Mutating a minibinder against a putative cytitidyltransferase

The target is a putative cytitidyltransferase from Eneladusvirus BF.

Target sequence: MMYGRMNPVHLGHGLLFDVCLSTMNQIPNSEIRIYMSTTVDSISNPIPHCFKMNMVQDYFPSIFPYIQQAQEGTLFGTLEKIDTEFDNLVLVCGEDRYEHFNNVLHKYNGTLYEFDELSVRTYGGPREYNKYSATNLRQAIRDNNYKEFCTFLPNRGEAMNEKYYEIISHFMGVNNY

Starting binder sequence: SRRALRRARRGDGGPRWVIALFLPFADPDNQESFQRWRAIVNNDGYSLEELKALAAEVEREAAQ

Predicted structure:
């Protein structure tokens, strides 16, 4: 999972994870692969990488096993590798990027890769959780609003929310604990 | 072809599906890098090799 400047995982990412899980439940002989480009960040700043992975494991345990280690490839490089292993592809993305990825993936099918079936899925309809963003999560911490912070995350108990409220506050340089 | 090799290896009862999520471009907070990547991949003036090289450069910068 890629976090910009200390942007943690949240329920907005959860929407994408839910599409992956529901799609795997619908399609026999399928597997989820979640690709992150955090290897460079992990080498230069290993504490943020460990934090990001721990938070995903703690709040989204059902998708954590499908997170791939960093690869040297890019999107197209990863698709070329996947093409050697799989016949069909479902790409998951946010609704705001659906049209673009649908067009790009089909444009290069037959040149960069040769999937038999190729589609894009999103969480459908307008994104009803526009408040789910790393910016809004961090603003809740700057506002010292623990209750609002908790609304960005699945319910895993108060101890879990308190733990990450403190950790993220620390990385932001905010003293709210 | 790649397709023929996959089918020869499959052997166990049907097509294999991957459900892929590429988080660097799925994260809404990475909008600027996504827009730069989008401009490159939509440019019909690049050869396929040029396209891959330029897209890779933007993706490496987005990972920092």
């Amino acid at each position: 999972m890629m976090y910009g400047r200390m942007n943690p995982v949240h329920l907005g990412h959860g929407l994408l994870f839910d599409v992956c899980l529901s799609t795997m439940n619908q399609i026999p002989n399928s597997e989820i692969r979640i690709y992150m480009s955090t290897t460079v960040d992990s080498i230069s700043n290993p504490i943020p990488h460990c934090f990001k992975m721990n938070m995903v494991q703690d709040y989204f345990p059902s998708i954590f096993p499908y997170i791939q280690q960093a690869q040297e490839g890019t999107l197209f490089g990863t698709l070329e590798k996947i093409d050697t292993e799989f016949d069909n592809l479902v790409l998951v993305c946010g609704e705001d990027r659906y049209e673009h990825f649908n067009n790009v993936l089909h444009k290069y099918n037959g040149t960069l890769y040769e999937f038999d079936e190729l589609s894009v899925r999103t969480y459908g309809g307008p994104r009803e959780y526009n408040k789910y963003s790393a910016t809004n999560l961090r603003q809740a911490i700057r506002d010292n609003n623990y209750k609002e912070f908790c609304t960005f995350l699945p319910n895993r108990g108060e101890a879990m929310n308190e733990k990450y409220y403190e950790i993220i506050s620390h990385f932001m340089g905010v003293n709210n604990y | 072809s790649r397709r023929a090799l996959r089918r020869a290896r499959r052997g166990d009862g049907g097509p294999r599906w991957v459900i892929a999520l590429f988080l660097p471009f799925a994260d809404p907070d990475n909008q600027e890098s996504f827009q730069r990547w989008r401009a490159i991949v939509n440019n019909d003036g690049y050869s396929l090799e040029e396209l891959k090289a330029l897209a890779a450069e933007v993706e490496r910068e987005a990972a920092q």

Every structure and every effect on binding described here is computed, not measured.

Design 1. A20L changes a residue in the binder's strand that makes only backbone hydrogen bonds, to target V90 and V92. The predicted effect is stronger binding, and this becomes the current lead. Leucine keeps those bonds and reaches target Y35, I82 and L89, probably filling hydrophobic space that alanine leaves open.

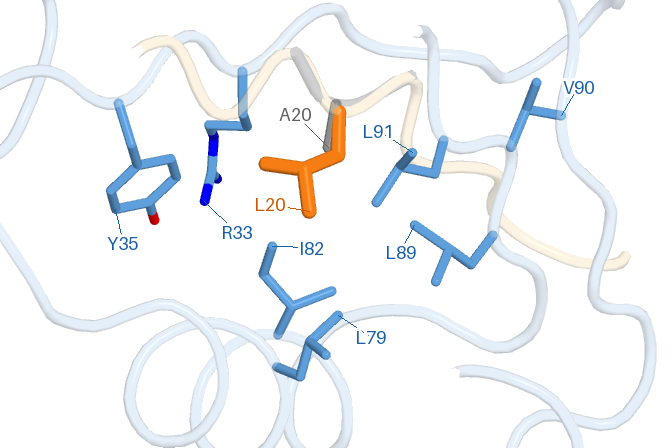
A20L, with the old side chain gray, the new one orange, and target residues including Y35, I82 and L89 blue. Throughout, dashed lines are the polar contacts of just the one model drawn; the discussion ignores those that don't recur across predictions.

Design 2. E59D shortens a glutamate in the binder's third helix that lies against target T74 and L75 and hydrogen-bonds to the L75 backbone. Predicted affinity holds, and the current lead stays. Aspartate preserves the hydrogen bond and the T74 contact, which may be enough here.

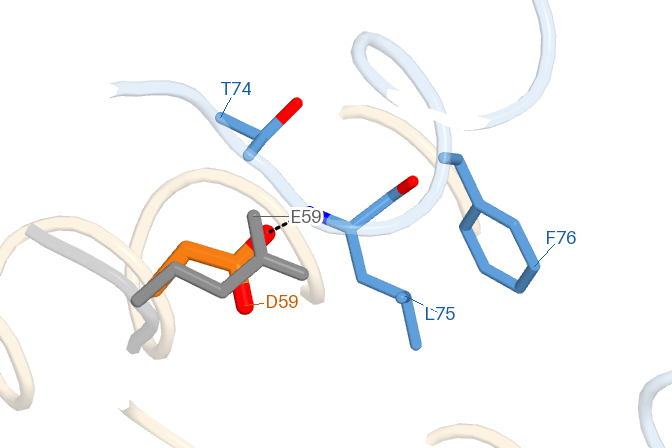
E59D beside target T74, L75 and F76.

Design 3. R38M replaces an arginine in the second helix that rests on target H100. Once it is introduced, the modelled interaction strengthens, so the current lead now carries A20L and R38M. Methionine touches the same histidine, while binder N30 gains a hydrogen bond to target R97. An uncharged side chain may suit this spot better, though the contacts leave the cause unclear.

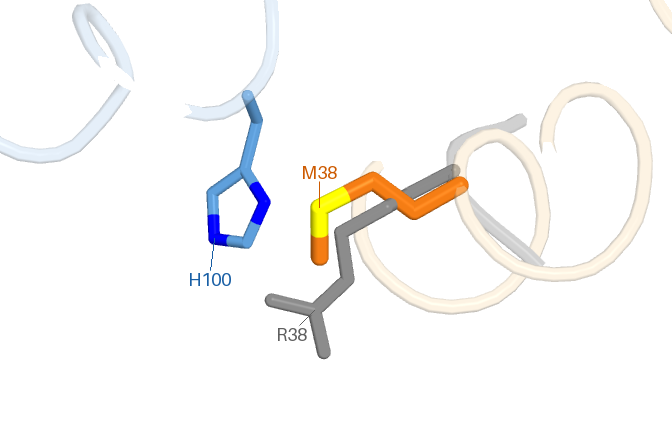
R38M beside target H100.

Design 4. L21Q alters a strand leucine nestled among target L16, F17, C20 and I34, and F34L alters a second-helix ring lying against target R97, H100 and F101. The predicted outcome is a large loss of affinity, and neither is kept. Q21 loses C20, and L34 retains only R97. Burying a polar amide and removing aromatic packing could both be costly.

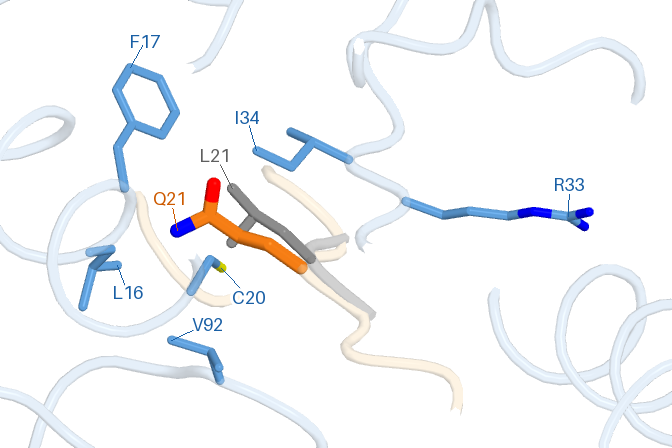
L21Q among target L16, F17, C20 and I34.

Design 5. L20A removes the leucine touching target Y35, I82, L89 and L91, while M38L replaces the methionine on target H100. Binding is expected to be about as strong as before, so the current lead stands. A20 keeps only its backbone bonds, L38 still meets H100, and binder F22 picks up target T78, L79 and L91. That repacking, or L38 itself, may offset the smaller residue at position 20.

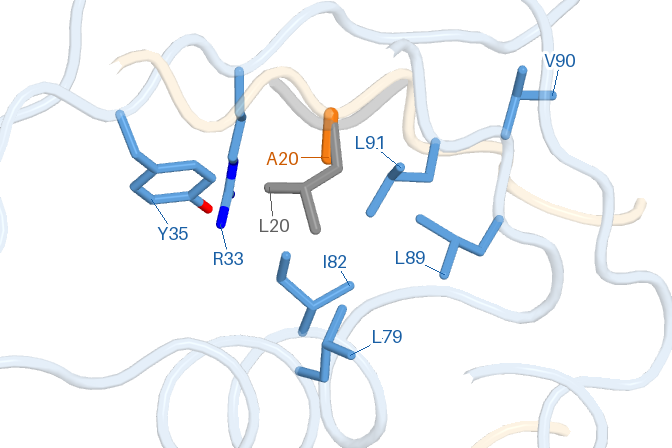
L20A near target Y35, I82, L89 and L91.

Design 6. I19W enlarges a strand residue contacting target C20, T23, M24, S30 and I32, and F25W enlarges a loop residue on target F101. Computed affinity falls sharply, and both are dropped. W19 trades C20, M24 and S30 for target I27, V90 and R121, while W25 adds target L75. Tryptophan may be too big for the isoleucine's niche, although neither mutation is tested alone.

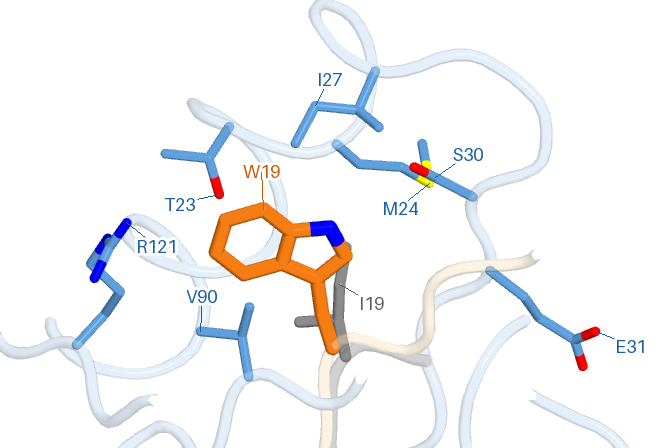
I19W near target T23, M24, I27 and R121.

Design 7. V18L lengthens a strand valine surrounded by target R33, I82, F86 and L89. With it in place, the modelled interaction weakens, so valine stays. Leucine has the same neighbours, and these offer no explanation. Valine's beta branching may suit the strand better, and binder R6 also loses its salt bridge to target D83.

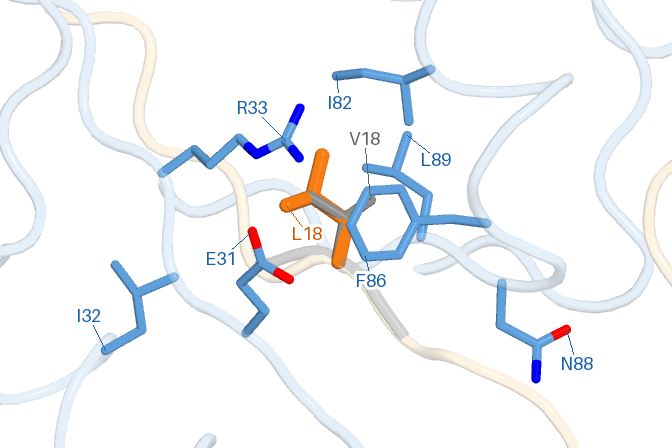
V18L among target R33, I82, F86 and L89.

Design 8. D27K reverses the charge of a loop residue whose backbone hydrogen-bonds to target R97. The prediction is a loss of affinity, and the current lead is unchanged. Lysine settles against target G12 and the R97 bond disappears, suggesting a less favorable placement of the loop.

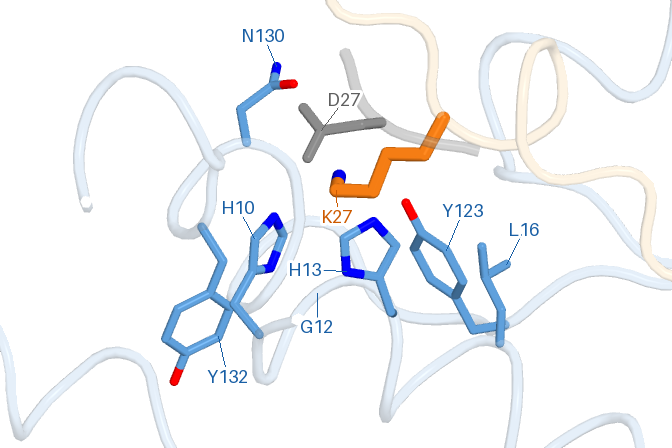
D27K near target H10, G12 and H13.

Design 9. P15K replaces the proline just before the strand, which touches target D87 and makes a backbone hydrogen bond to target N29. The expected effect on binding is negligible, and proline is retained. Lysine keeps both contacts and adds a salt bridge to target D116. Nearby salt bridges reshuffle, perhaps leaving no net benefit.

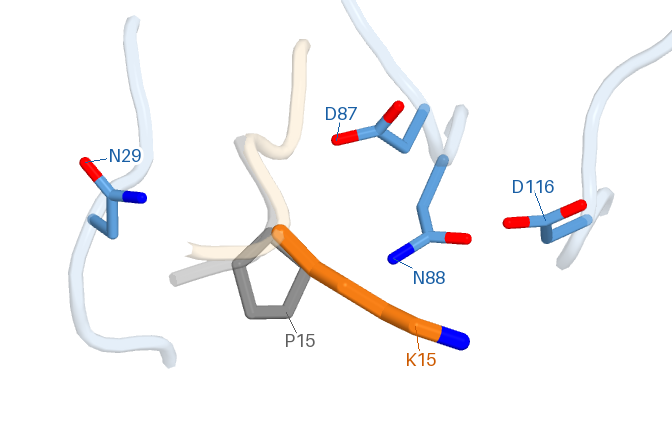
P15K beside target N29, D87 and D116.

Design 10. R2Q and K52Y replace residues in the first and third helices that form salt bridges with target D83 and E80, respectively. Predicted affinity drops steeply, and neither is carried forward. Q2 only grazes target T84, while Y52 keeps a contact with target F76, loses target L112 and hydrogen-bonds to E80. Giving up charge pairing is a plausible cause, but each mutation's share is unknown.

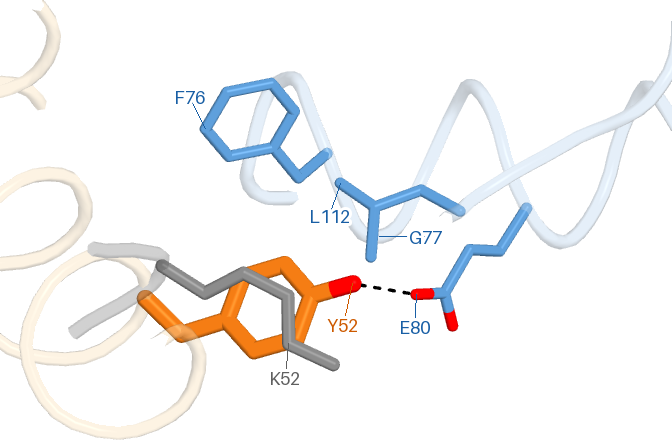
K52Y near target F76, E80 and L112.

Design 11. E59V replaces the glutamate that now hydrogen-bonds to target S37 as well as the L75 backbone. Once valine is introduced, the computed interaction weakens, so glutamate remains. V59 merely brushes target G73. Since aspartate is tolerated, the position probably needs a side chain that can accept the hydrogen bond from L75.

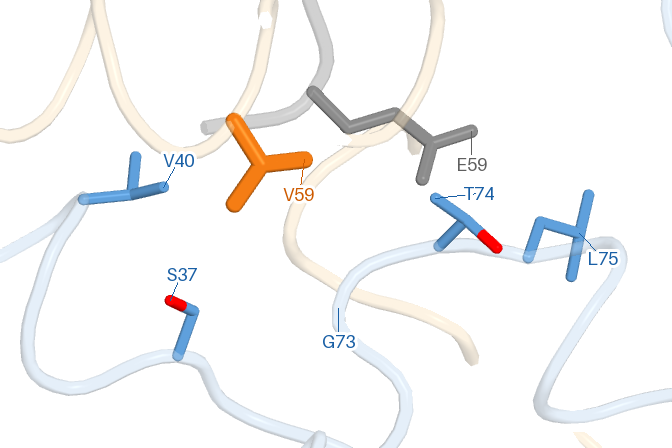
E59V near target S37, G73 and L75.

Design 12. L48K and A63V both fall in the third helix, where L48 leans on target Y108 and L112, and A63 skims target G4, R5 and S37 through T39. The predicted outcome is essentially unchanged affinity, and neither is adopted. K48 keeps L112 but loses Y108, and V63 remains at the margin, suggesting fairly permissive positions.

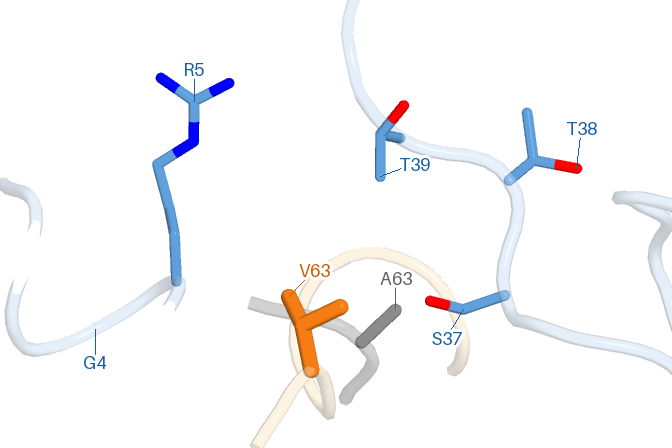
A63V near target G4, R5 and S37.

Design 13. L21F puts a ring in place of the leucine among target L16, F17, C20 and I34. Binding is predicted to get weaker, and leucine stays. Phenylalanine exchanges C20 for target V92, and binder L23 loses its contact with I34. This pocket appears to select for shape as well as hydrophobicity.

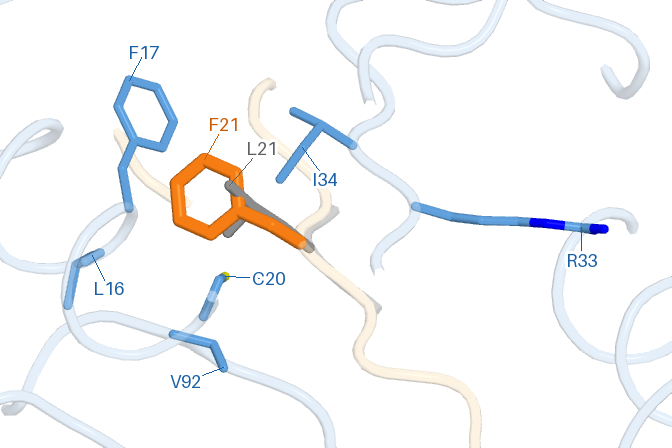
L21F among target L16, F17, C20, I34 and V92.

Design 14. W17V shrinks a strand tryptophan spanning target I27, S30, N88, V90 and E117, and F25P replaces the loop residue that touches target F101 and bonds through its backbone to target R97. Predicted affinity decreases greatly, and both are discarded. The binder can no longer be placed reliably, so there are no new contacts to interpret. Lost aromatic packing or a proline-constrained loop could be responsible.

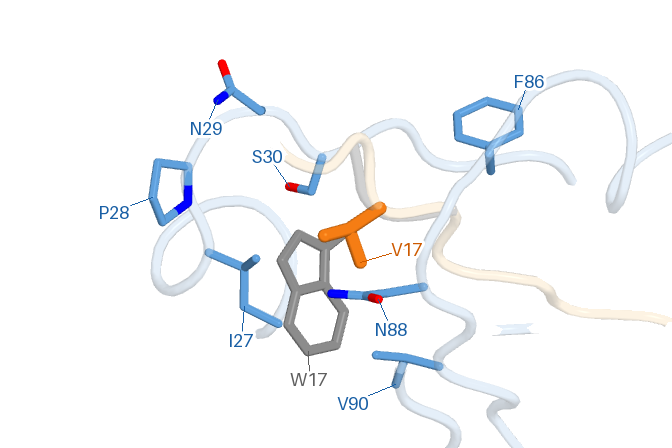
W17V with target I27, S30, N88 and V90.

Design 15. F22Y adds a hydroxyl to a strand ring lying against target Y35, T74 and L75, and N42Q lengthens a second-helix residue that scarcely reaches target V104 and K107. With both introduced, the modelled interaction strengthens, and this becomes the current lead. Y22 keeps its packing and hydrogen-bonds to the L75 backbone, while the backbone of Q42 bonds to K107. Either new bond could contribute.

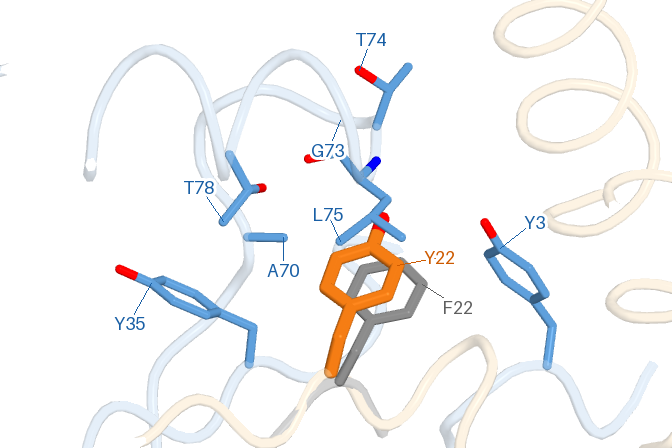
F22Y beside target Y35, T74 and L75.

The best design is therefore design 15, which carries A20L, F22Y, R38M and N42Q. It is predicted to bind far better than the starting binder, with a confidently modelled interface.

Final binder sequence: SRRALRRARRGDGGPRWVILLYLPFADPDNQESFQRWMAIVQNDGYSLEELKALAAEVEREAAQ

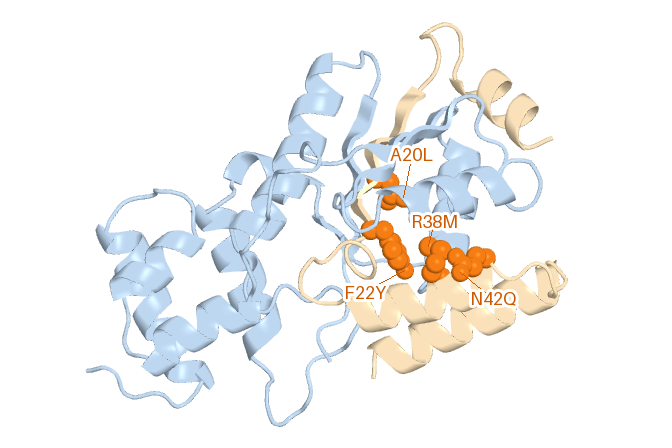
The final complex, with the target pale blue, the binder pale orange and the side chains that differ from the start as orange spheres.

The predictions favor a binder whose strand, residues 16 to 22, pairs with target backbone on both sides and carries closely fitting hydrophobic side chains. That means valine at 18 and leucine at 21, where larger residues do worse, and probably W17 and I19, which are changed only in paired mutations. Position 20 has room for leucine, although alanine does about as well alongside M38L. Tyrosine at 22 is favored together with glutamine at 42.

Beyond the strand, the predictions favor aspartate over lysine at 27, methionine over arginine at 38, and a hydrogen-bond acceptor at 59 for the backbone of target L75. Paired mutations also suggest keeping F25 and F34 against target F101, and positive charges at 2 and 52 opposite target D83 and E80. The changes to avoid are extra bulk or polarity at already snug strand positions, loss of aromatic packing, and removal of those salt bridges.